Side-chain replacements in a minibinder against a flavodoxin-like protein

The target is a flavodoxin-like domain-containing protein, and the sequence used may be a single domain of it: MSKPLIVYYSYSGTTRSLAEDIAIITDGDIRELIPEKPYSFTYNGATKEARSEIERGYCPKLLSGNEPIDDYDYIFIGTPNWFKSFAPPILSFLRSVDLKGKTVIPFCTHGGGGFGQIEINIAQECPDAKLLPGLAVTGDFEEQQVQDWLLCLSCLKQL

The starting binder is a helical miniprotein of 65 residues: RRITAEELFERLVRRRRNPERRARMRRALEAIRRSGRPVTDDDYLTILFQHDGYSLDDDDLYEDD

Co-folded model of the target and the binder:
């Protein structure tokens, strides 16, 4: 497998930990999406802000992480599960790059809701990309879960 | 039925295998208690959100029957 790119947004560091494990195992390059305006510290504040952005289809301005992806064939895209979907910085990334002909592999961290609509919503934003099965884990995930998933992905590519 | 944010917090903290994560969440709660103000639903959810990777979702407080 050519060197992948791991792109993610992380609010509290949980998604970052998963992204770091993927990058180590795959020897990939890693990029954090950093929105210009951070979300509120409190649950209620962040909920209000994120719900408003998701309902409007808002693309927050990114300070970093959306550099060109031309050199990568495989793009891992990571997000917390927010309102059964990806966080708004992911939309900003998806709309700022061309994923045609790329292989996209989603991953998420969640509190119990799994992927929700994340895989479907990513597919809708990049219809000309190939999507592979993603990984959805809780915050206390183990490295073995990540290794097993990545091994399964390698088998699927050979088939 | 709906459960309280306190009930949710206790269930999730008890389920977590990582003792350091459990300890961090308990210390955050204790810091609020030492401040002398009542612990609110937003406090419990904020601790989960900050330390457990808890999702943003209005339905999180409902228990499936």
């Amino acid at each position: 497998m050519s060197k992948p790119l791991i792109v993610y947004y992380s609010y509290s560091g949980t998604t970052r930990s998963l992204a770091e494990d993927i990058a180590i195992i795959t020897d990939g390059d890693i990029r954090e999406l950093i929105p210009e305006k951070p979300y509120s510290f409190t649950y209620n504040g962040a909920t209000k802000e994120a719900r408003s952005e998701i309902e409007r289809g808002y693309c927050p301005k990114l300070l970093s992480g959306n550099e060109p992806i031309d050199d990568y064939d495989y793009i891992f895209i990571g997000t917390p599960n927010w309102f059964k979907s990806f966080a708004p910085p992911i939309l900003s990334f998806l709309r700022s790059v061309d994923l045609k002909g790329k292989t996209v592999i989603p991953f998420c961290t969640h509190g119990g809701g799994g992927f929700g609509q994340i895989e479907i919503n990513i597919a809708q934003e990049c219809p000309d990309a190939k999507l592979l099965p993603g990984l959805a884990v809780t915050g206390d995930f183990e490295e073995q879960q990540v290794q097993d998933w990545l091994l399964c992905l390698s088998c699927l590519k050979q088939l | 039925r709906r459960i309280t944010a306190e009930e949710l917090f206790e269930r999730l903290v008890r389920r977590r295998r990582n003792p350091e994560r459990r300890a961090r969440m308990r210390r955050a709660l204790e810091a609020i208690r030492r401040s002398g103000r009542p612990v609110t639903d937003d406090d419990y959810l904020t601790i989960l959100f900050q330390h457990d990777g808890y999702s943003l979702d209005d339905d999180d407080l409902y228990e499936d029957d």

The site spans the target's S10 to T15 segment, an aromatic patch formed by Y11, F41, Y43, W82 and F83, and the loops around G111 and D140. Every structure and binding outcome described here comes from computation, and none has been measured.

Round 1 makes L12R in the binder's first helix, where the leucine has no lasting contact with the target. Predicted affinity improves on the start. The arginine donates a hydrogen bond to the backbone of target G111, probably helping because it has both the reach and the polar tip that leucine lacks. L12R is carried forward in the running best.

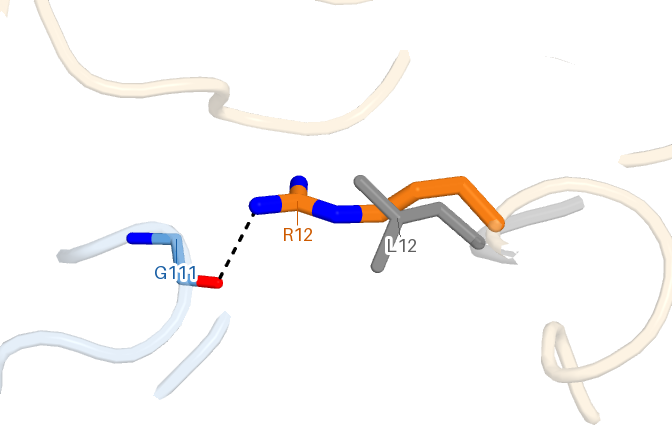
L12R beside target G111, with the old side chain gray, the new one orange and target residues blue. Each close-up shows one of several predicted models, with close polar atoms joined by dashes; a bond that most other predictions lack is treated as absent in the text.

Round 2 tests Q50N/L56Q. Binder Q50, in the third helix, hydrogen-bonds to target Y11 and the F41 backbone. L56, in the following loop, lies against target Y43, A46, T47, W82 and F83. The running best is predicted to remain by far the better binder. The variant cannot be placed reliably on the target. A shorter amide may fall short of its partners and a polar residue may suit the aromatic patch poorly, but the two effects are not separated.

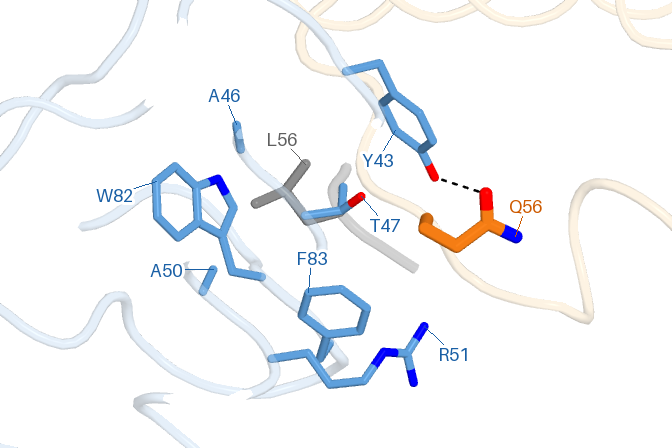
L56Q among target Y43, A46, T47, W82 and F83.

Round 3 tests L45M/D57L. Binder L45, in the third helix, rests on target Y43, to which loop residue D57 hydrogen-bonds through its backbone. The computed verdict is neutral, and the pair is not kept. Methionine preserves the Y43 contact, while L57 retains the backbone bond and also touches target F83. Both original interactions apparently survive the change of side chain.

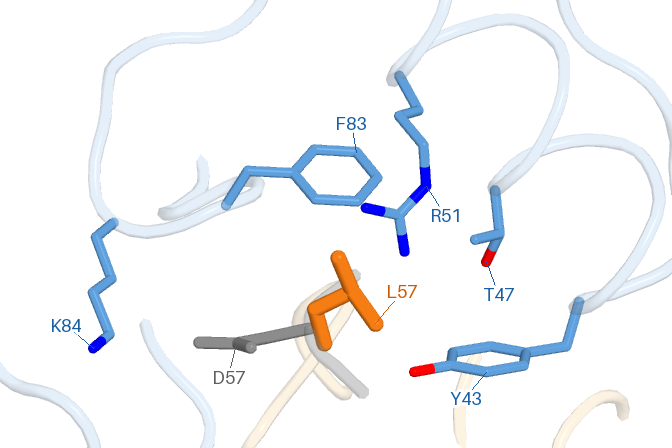
D57L near target Y43, F83 and K84.

Round 4 tests R16P/D42L. Binder loop residue R16 forms a salt bridge with target D140, and D42, in the third helix, hydrogen-bonds to the backbone of target N44. The prediction places this variant far below the running best. No dependable bound arrangement emerges. Leucine cannot accept the hydrogen bond and proline may distort the loop, so either could be responsible.

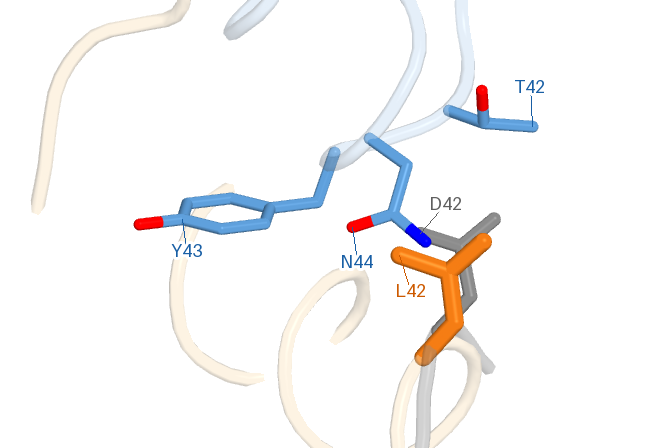
D42L laid onto the earlier design's pose, beside target T42, Y43 and N44.

Round 5 makes T46Q in the third helix, where the threonine sits against target F41 and T42 and hydrogen-bonds to the Y43 backbone. This variant is expected to bind far less tightly than the running best. Its position on the target becomes uncertain. Threonine holds its hydroxyl close to the helix, and the longer glutamine probably cannot make the same bond in the space available.

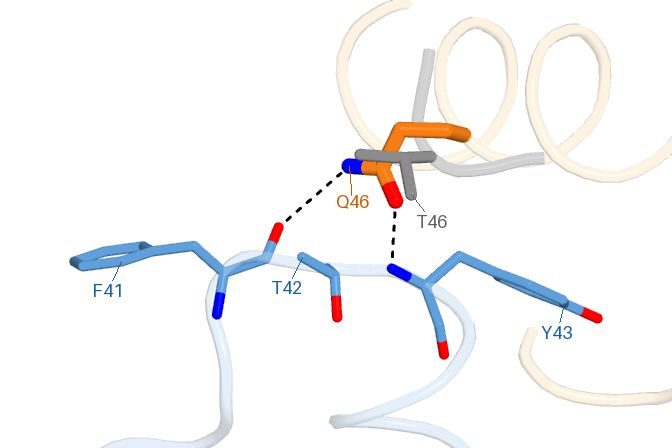
T46Q beside target F41, T42 and Y43.

Round 6 makes L56K, replacing the binder leucine that nestles among target Y43, W82 and F83. The expectation is that this greatly weakens binding. The modelled complex has no reliable geometry, plausibly because a charged amine is costly to bury among aromatic rings. Changing position 56 alone is therefore enough to upset the predicted interface.

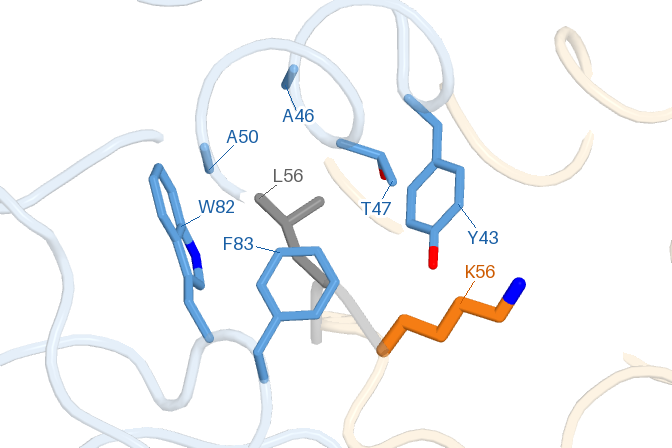
L56K laid onto the earlier design's pose, among target Y43, A46, T47, W82 and F83.

Round 7 makes D42E, lengthening the binder acid that contacts target N44 and its backbone. Predicted affinity declines from the running best. The glutamate keeps those contacts and adds hydrogen bonds to the target's T42 and N44 side chains, and binder D57 gains a salt bridge with target K84. The contacts do not explain the decline.

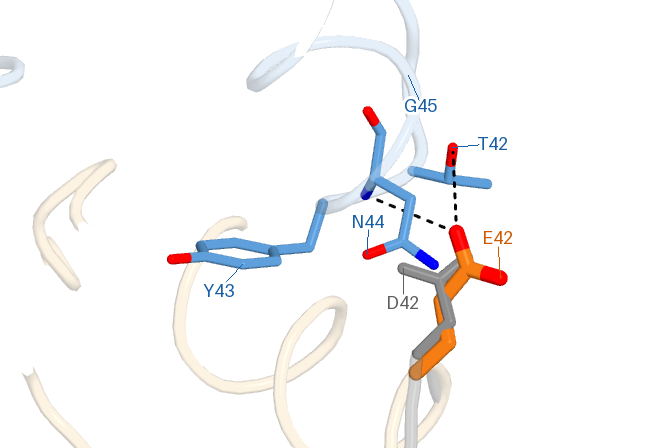
D42E beside target T42, Y43, N44 and G45.

Round 8 tests T46W/S55N. Binder T46 fits against target F41 to Y43, and the side chain of loop residue S55 hydrogen-bonds to the backbones of target N81 and G111. In the prediction, the running best stays ahead by a wide margin. The variant finds no trustworthy binding mode. Tryptophan is probably too bulky for position 46, in keeping with round 5, although S55N may contribute.

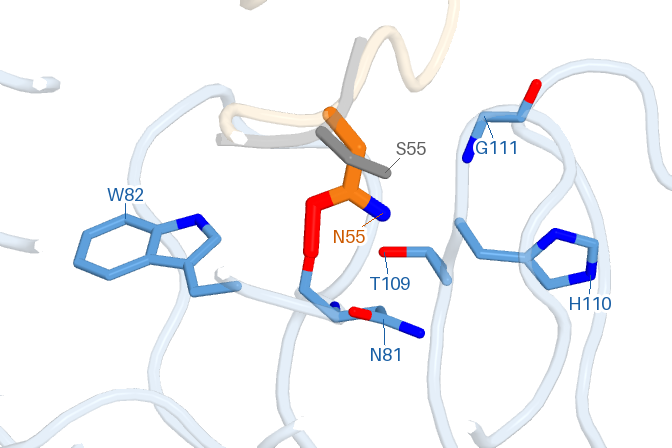
S55N near target N81, W82, H110 and G111.

Round 9 makes N18D at a binder loop position that only grazes target D140. The modelled effect is neutral, and N18 stays. The aspartate is equally peripheral, which may be why a like charge near D140 carries no evident cost.

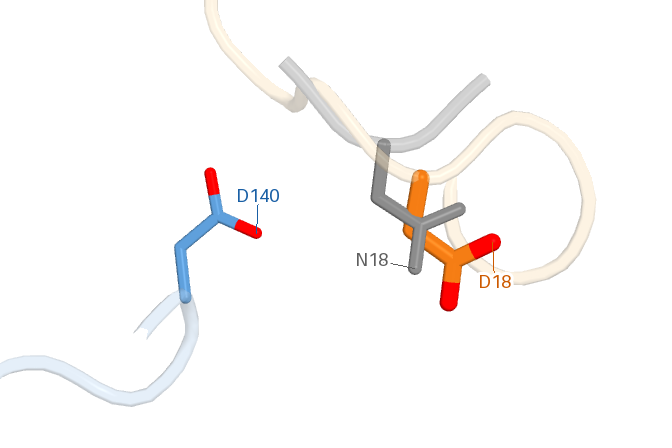
N18D near target D140.

Round 10 makes T46H, again replacing the threonine that bonds to the backbone of target Y43. Computed binding falls well below that of the running best. No convincing complex is obtained. Glutamine and histidine can both form hydrogen bonds, so their shared outcome suggests that polarity is insufficient here without a compact shape.

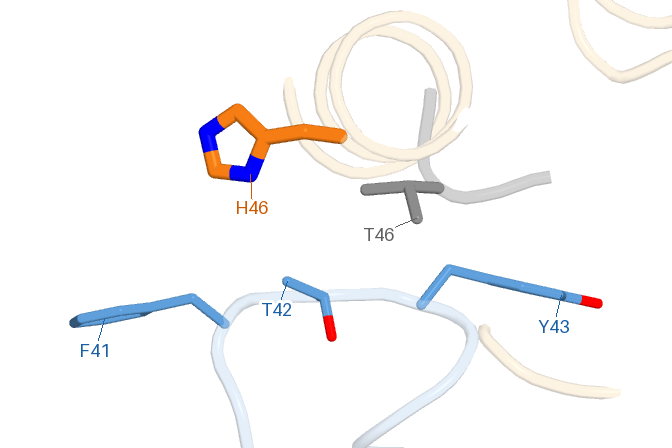
T46H beside target F41, T42 and Y43.

Round 11 makes R17E, reversing the charge of a binder loop residue that hydrogen-bonds with target D140. The variant is predicted to bind about as tightly as the running best and is set aside. The glutamate makes only glancing contact with D140, so the lost bonds appear to contribute little.

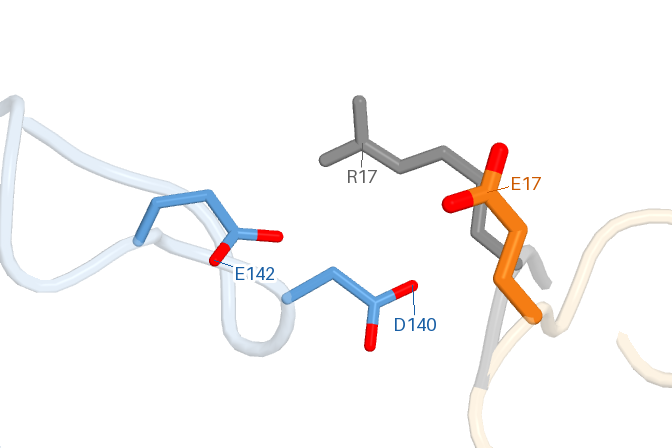
R17E near target D140 and E142.

Round 12 makes Y54E in the loop after the third helix, where the tyrosine leans on target Y43. The replacement is expected to strengthen binding. The glutamate occupies a different place, hydrogen-bonding to the side chains of target S10 and T15 and the backbones of Y11, S12, T14 and T15, while its own backbone bonds to W82. Nearby, binder L56 gains a backbone bond to target N81 and loses contact with T47, and binder D57 pairs with target K84.

The target's S10 to T15 segment resembles the phosphate-binding loop of flavodoxins, in which backbone amides and hydroxyls converge on an anion. A carboxylate probably satisfies these donors in much the same way. Y54E joins L12R in the running best.

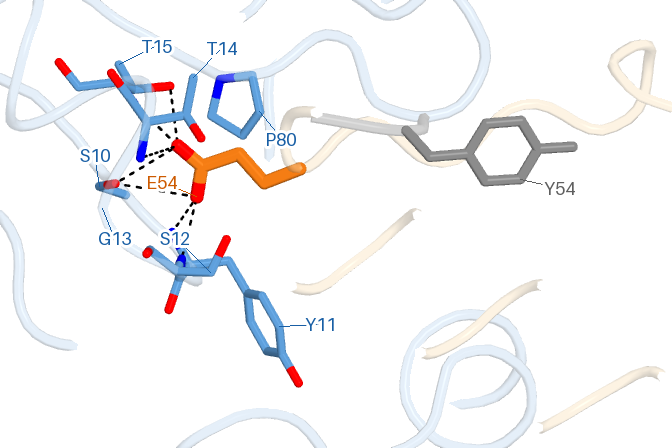
Y54E with the old binder laid onto the new pose, beside target S10 to T15 and P80.

Round 13 makes R16N, shortening the binder loop residue that lies against target D140. Predicted affinity shows no real departure from the running best, which is retained. Asparagine still touches D140, binder R17 now does too, and the binder's G53 backbone bonds to target T109. A positive charge seems unnecessary at position 16.

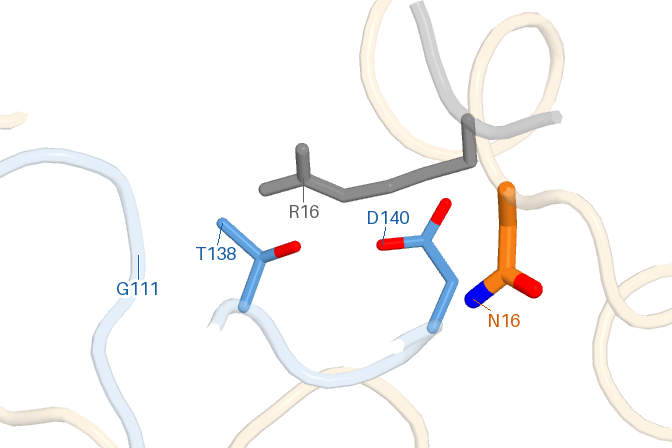
R16N near target G111, T138 and D140.

Round 14 tests Q50N/L56T. Binder Q50 bonds to target Y11 and F41, and L56 contacts target Y43, W82 and F83. The running best is modelled as much the stronger binder. Even with E54 present, the variant has no well-defined placement. Threonine may be too small and polar for the aromatic patch, but Q50N is never tested alone and its share is unknown.

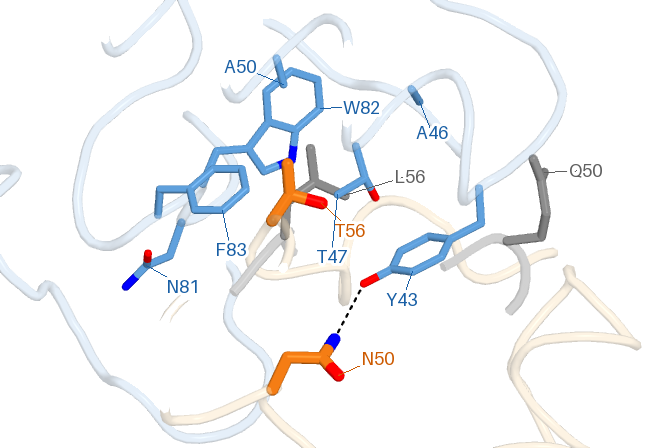
The Q50N/L56T variant, with target Y43, A46, N81, W82 and F83.

Round 15 makes R21T in the second helix, where the arginine hydrogen-bonds to the backbone of target G139. The computed verdict is neutral, and R21 stays. Threonine makes no persistent contact, and hydrogen bonds shift around binder F49, G53 and S55. The G139 bond is probably dispensable.

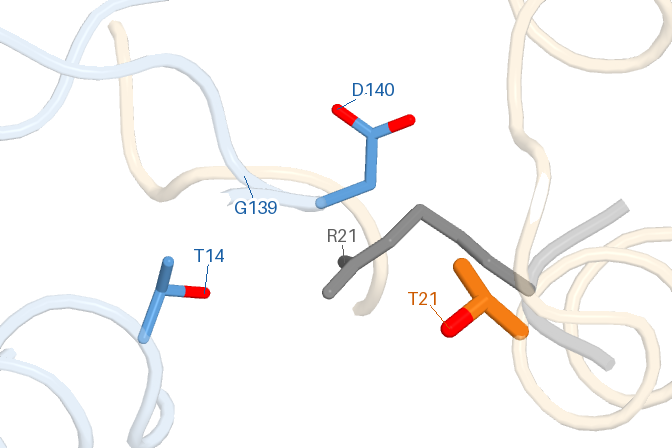
R21T near target T14, G139 and D140.

Round 16 tests R16N/D58P. Binder R16 touches target D140, while D58, in the last loop, forms a salt bridge with target R51 and contacts F83. The prediction places the pair above the running best. N16 and P58 keep the D140 and F83 contacts, though the salt bridge goes. Binder D60 now meets target G111, S55 loses its bond to that residue, and binder R21 switches from target G139 to T14.

Because R16N alone is neutral on the same background, the gain points to D58P, alone or together with N16. Proline may stiffen the loop in its bound shape. Both replacements are carried forward.

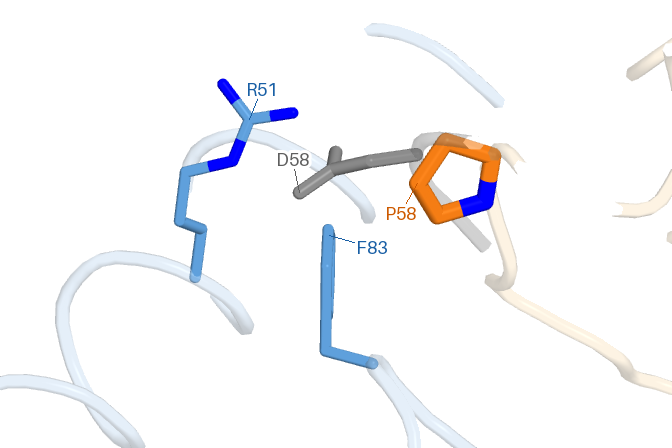
D58P beside target R51 and F83.

Round 17 makes E54H, replacing the glutamate held by hydrogen bonds throughout target S10 to T15. This variant is predicted to bind far less tightly than the running best. Histidine leaves that pocket and rests on target Y43, as tyrosine did, and binder L56 loses its backbone bond to target N81. The similar behavior of the two rings supports the inference that the pocket prefers an anion.

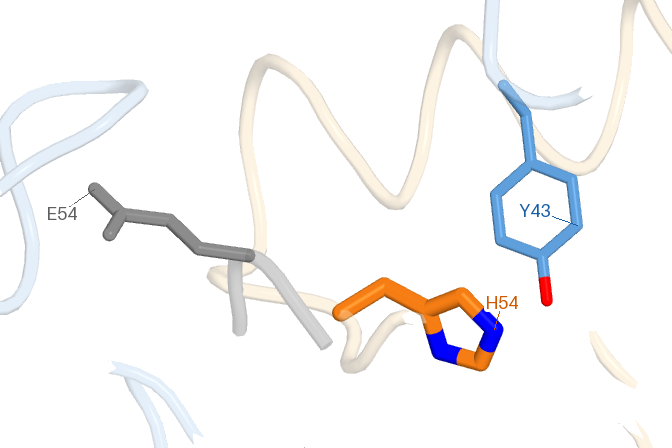
E54H with the old binder laid onto the new pose, beside target Y43.

Round 18 makes R21S, removing the binder arginine that now hydrogen-bonds to target T14. Binding is expected to be essentially unchanged, and the replacement is not kept. Serine has no stable contact, while the binder's R17 backbone gains a bond to target D140. As in round 15, position 21 appears to bear little of the interface.

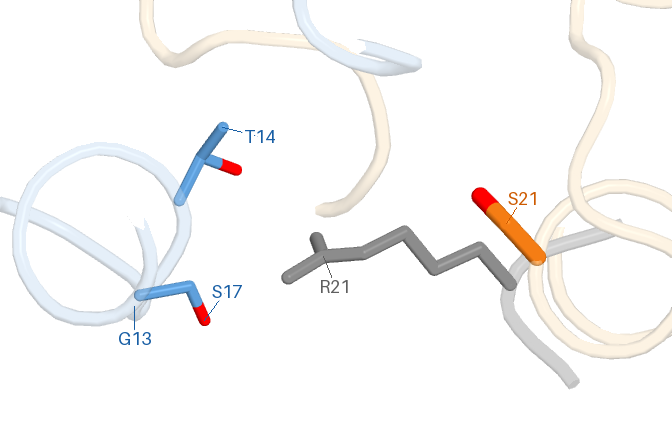
R21S near target G13, T14 and S17.

The best design overall is L12R/R16N/Y54E/D58P, from round 16, which has a confidently modelled interface and is predicted to bind far better than the start. Its sequence is: RRITAEELFERRVRRNRNPERRARMRRALEAIRRSGRPVTDDDYLTILFQHDGESLDPDDLYEDD

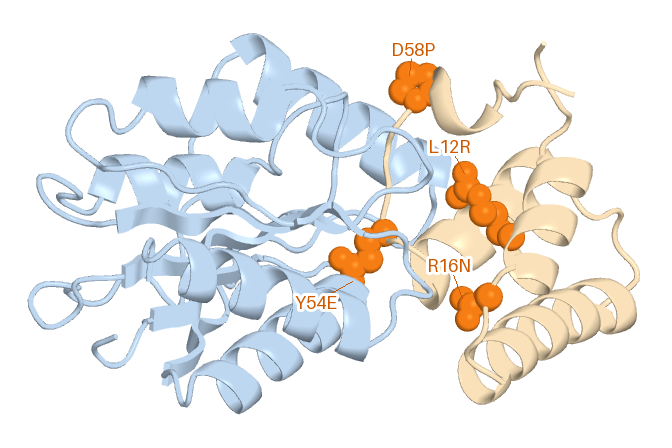
The final complex, with the target pale blue, the binder pale orange and side chains that differ from the start as orange spheres.

Against this target, the predictions favor an interface carried by the binder's third helix and the loop after it. They call for a glutamate at 54 to meet the donors of target S10 to T15, a hydrophobic leucine at 56 among target Y43, W82 and F83, and a compact threonine at 46 against the target's Y43 backbone. Aspartate is preferred to glutamate at 42, arginine at 12 reaches target G111, and proline at 58 appears helpful, at least alongside N16. Binder F49 and Q50 also engage the aromatic patch and are reasonable to retain, although F49 is never varied and Q50 changes only in pairs.

Binder positions 16, 17, 18, 21, 45 and 57 each tolerate at least one replacement with little predicted effect. The changes to avoid are larger side chains at 46, charged or polar ones at 56, and an aromatic ring in place of the acid at 54.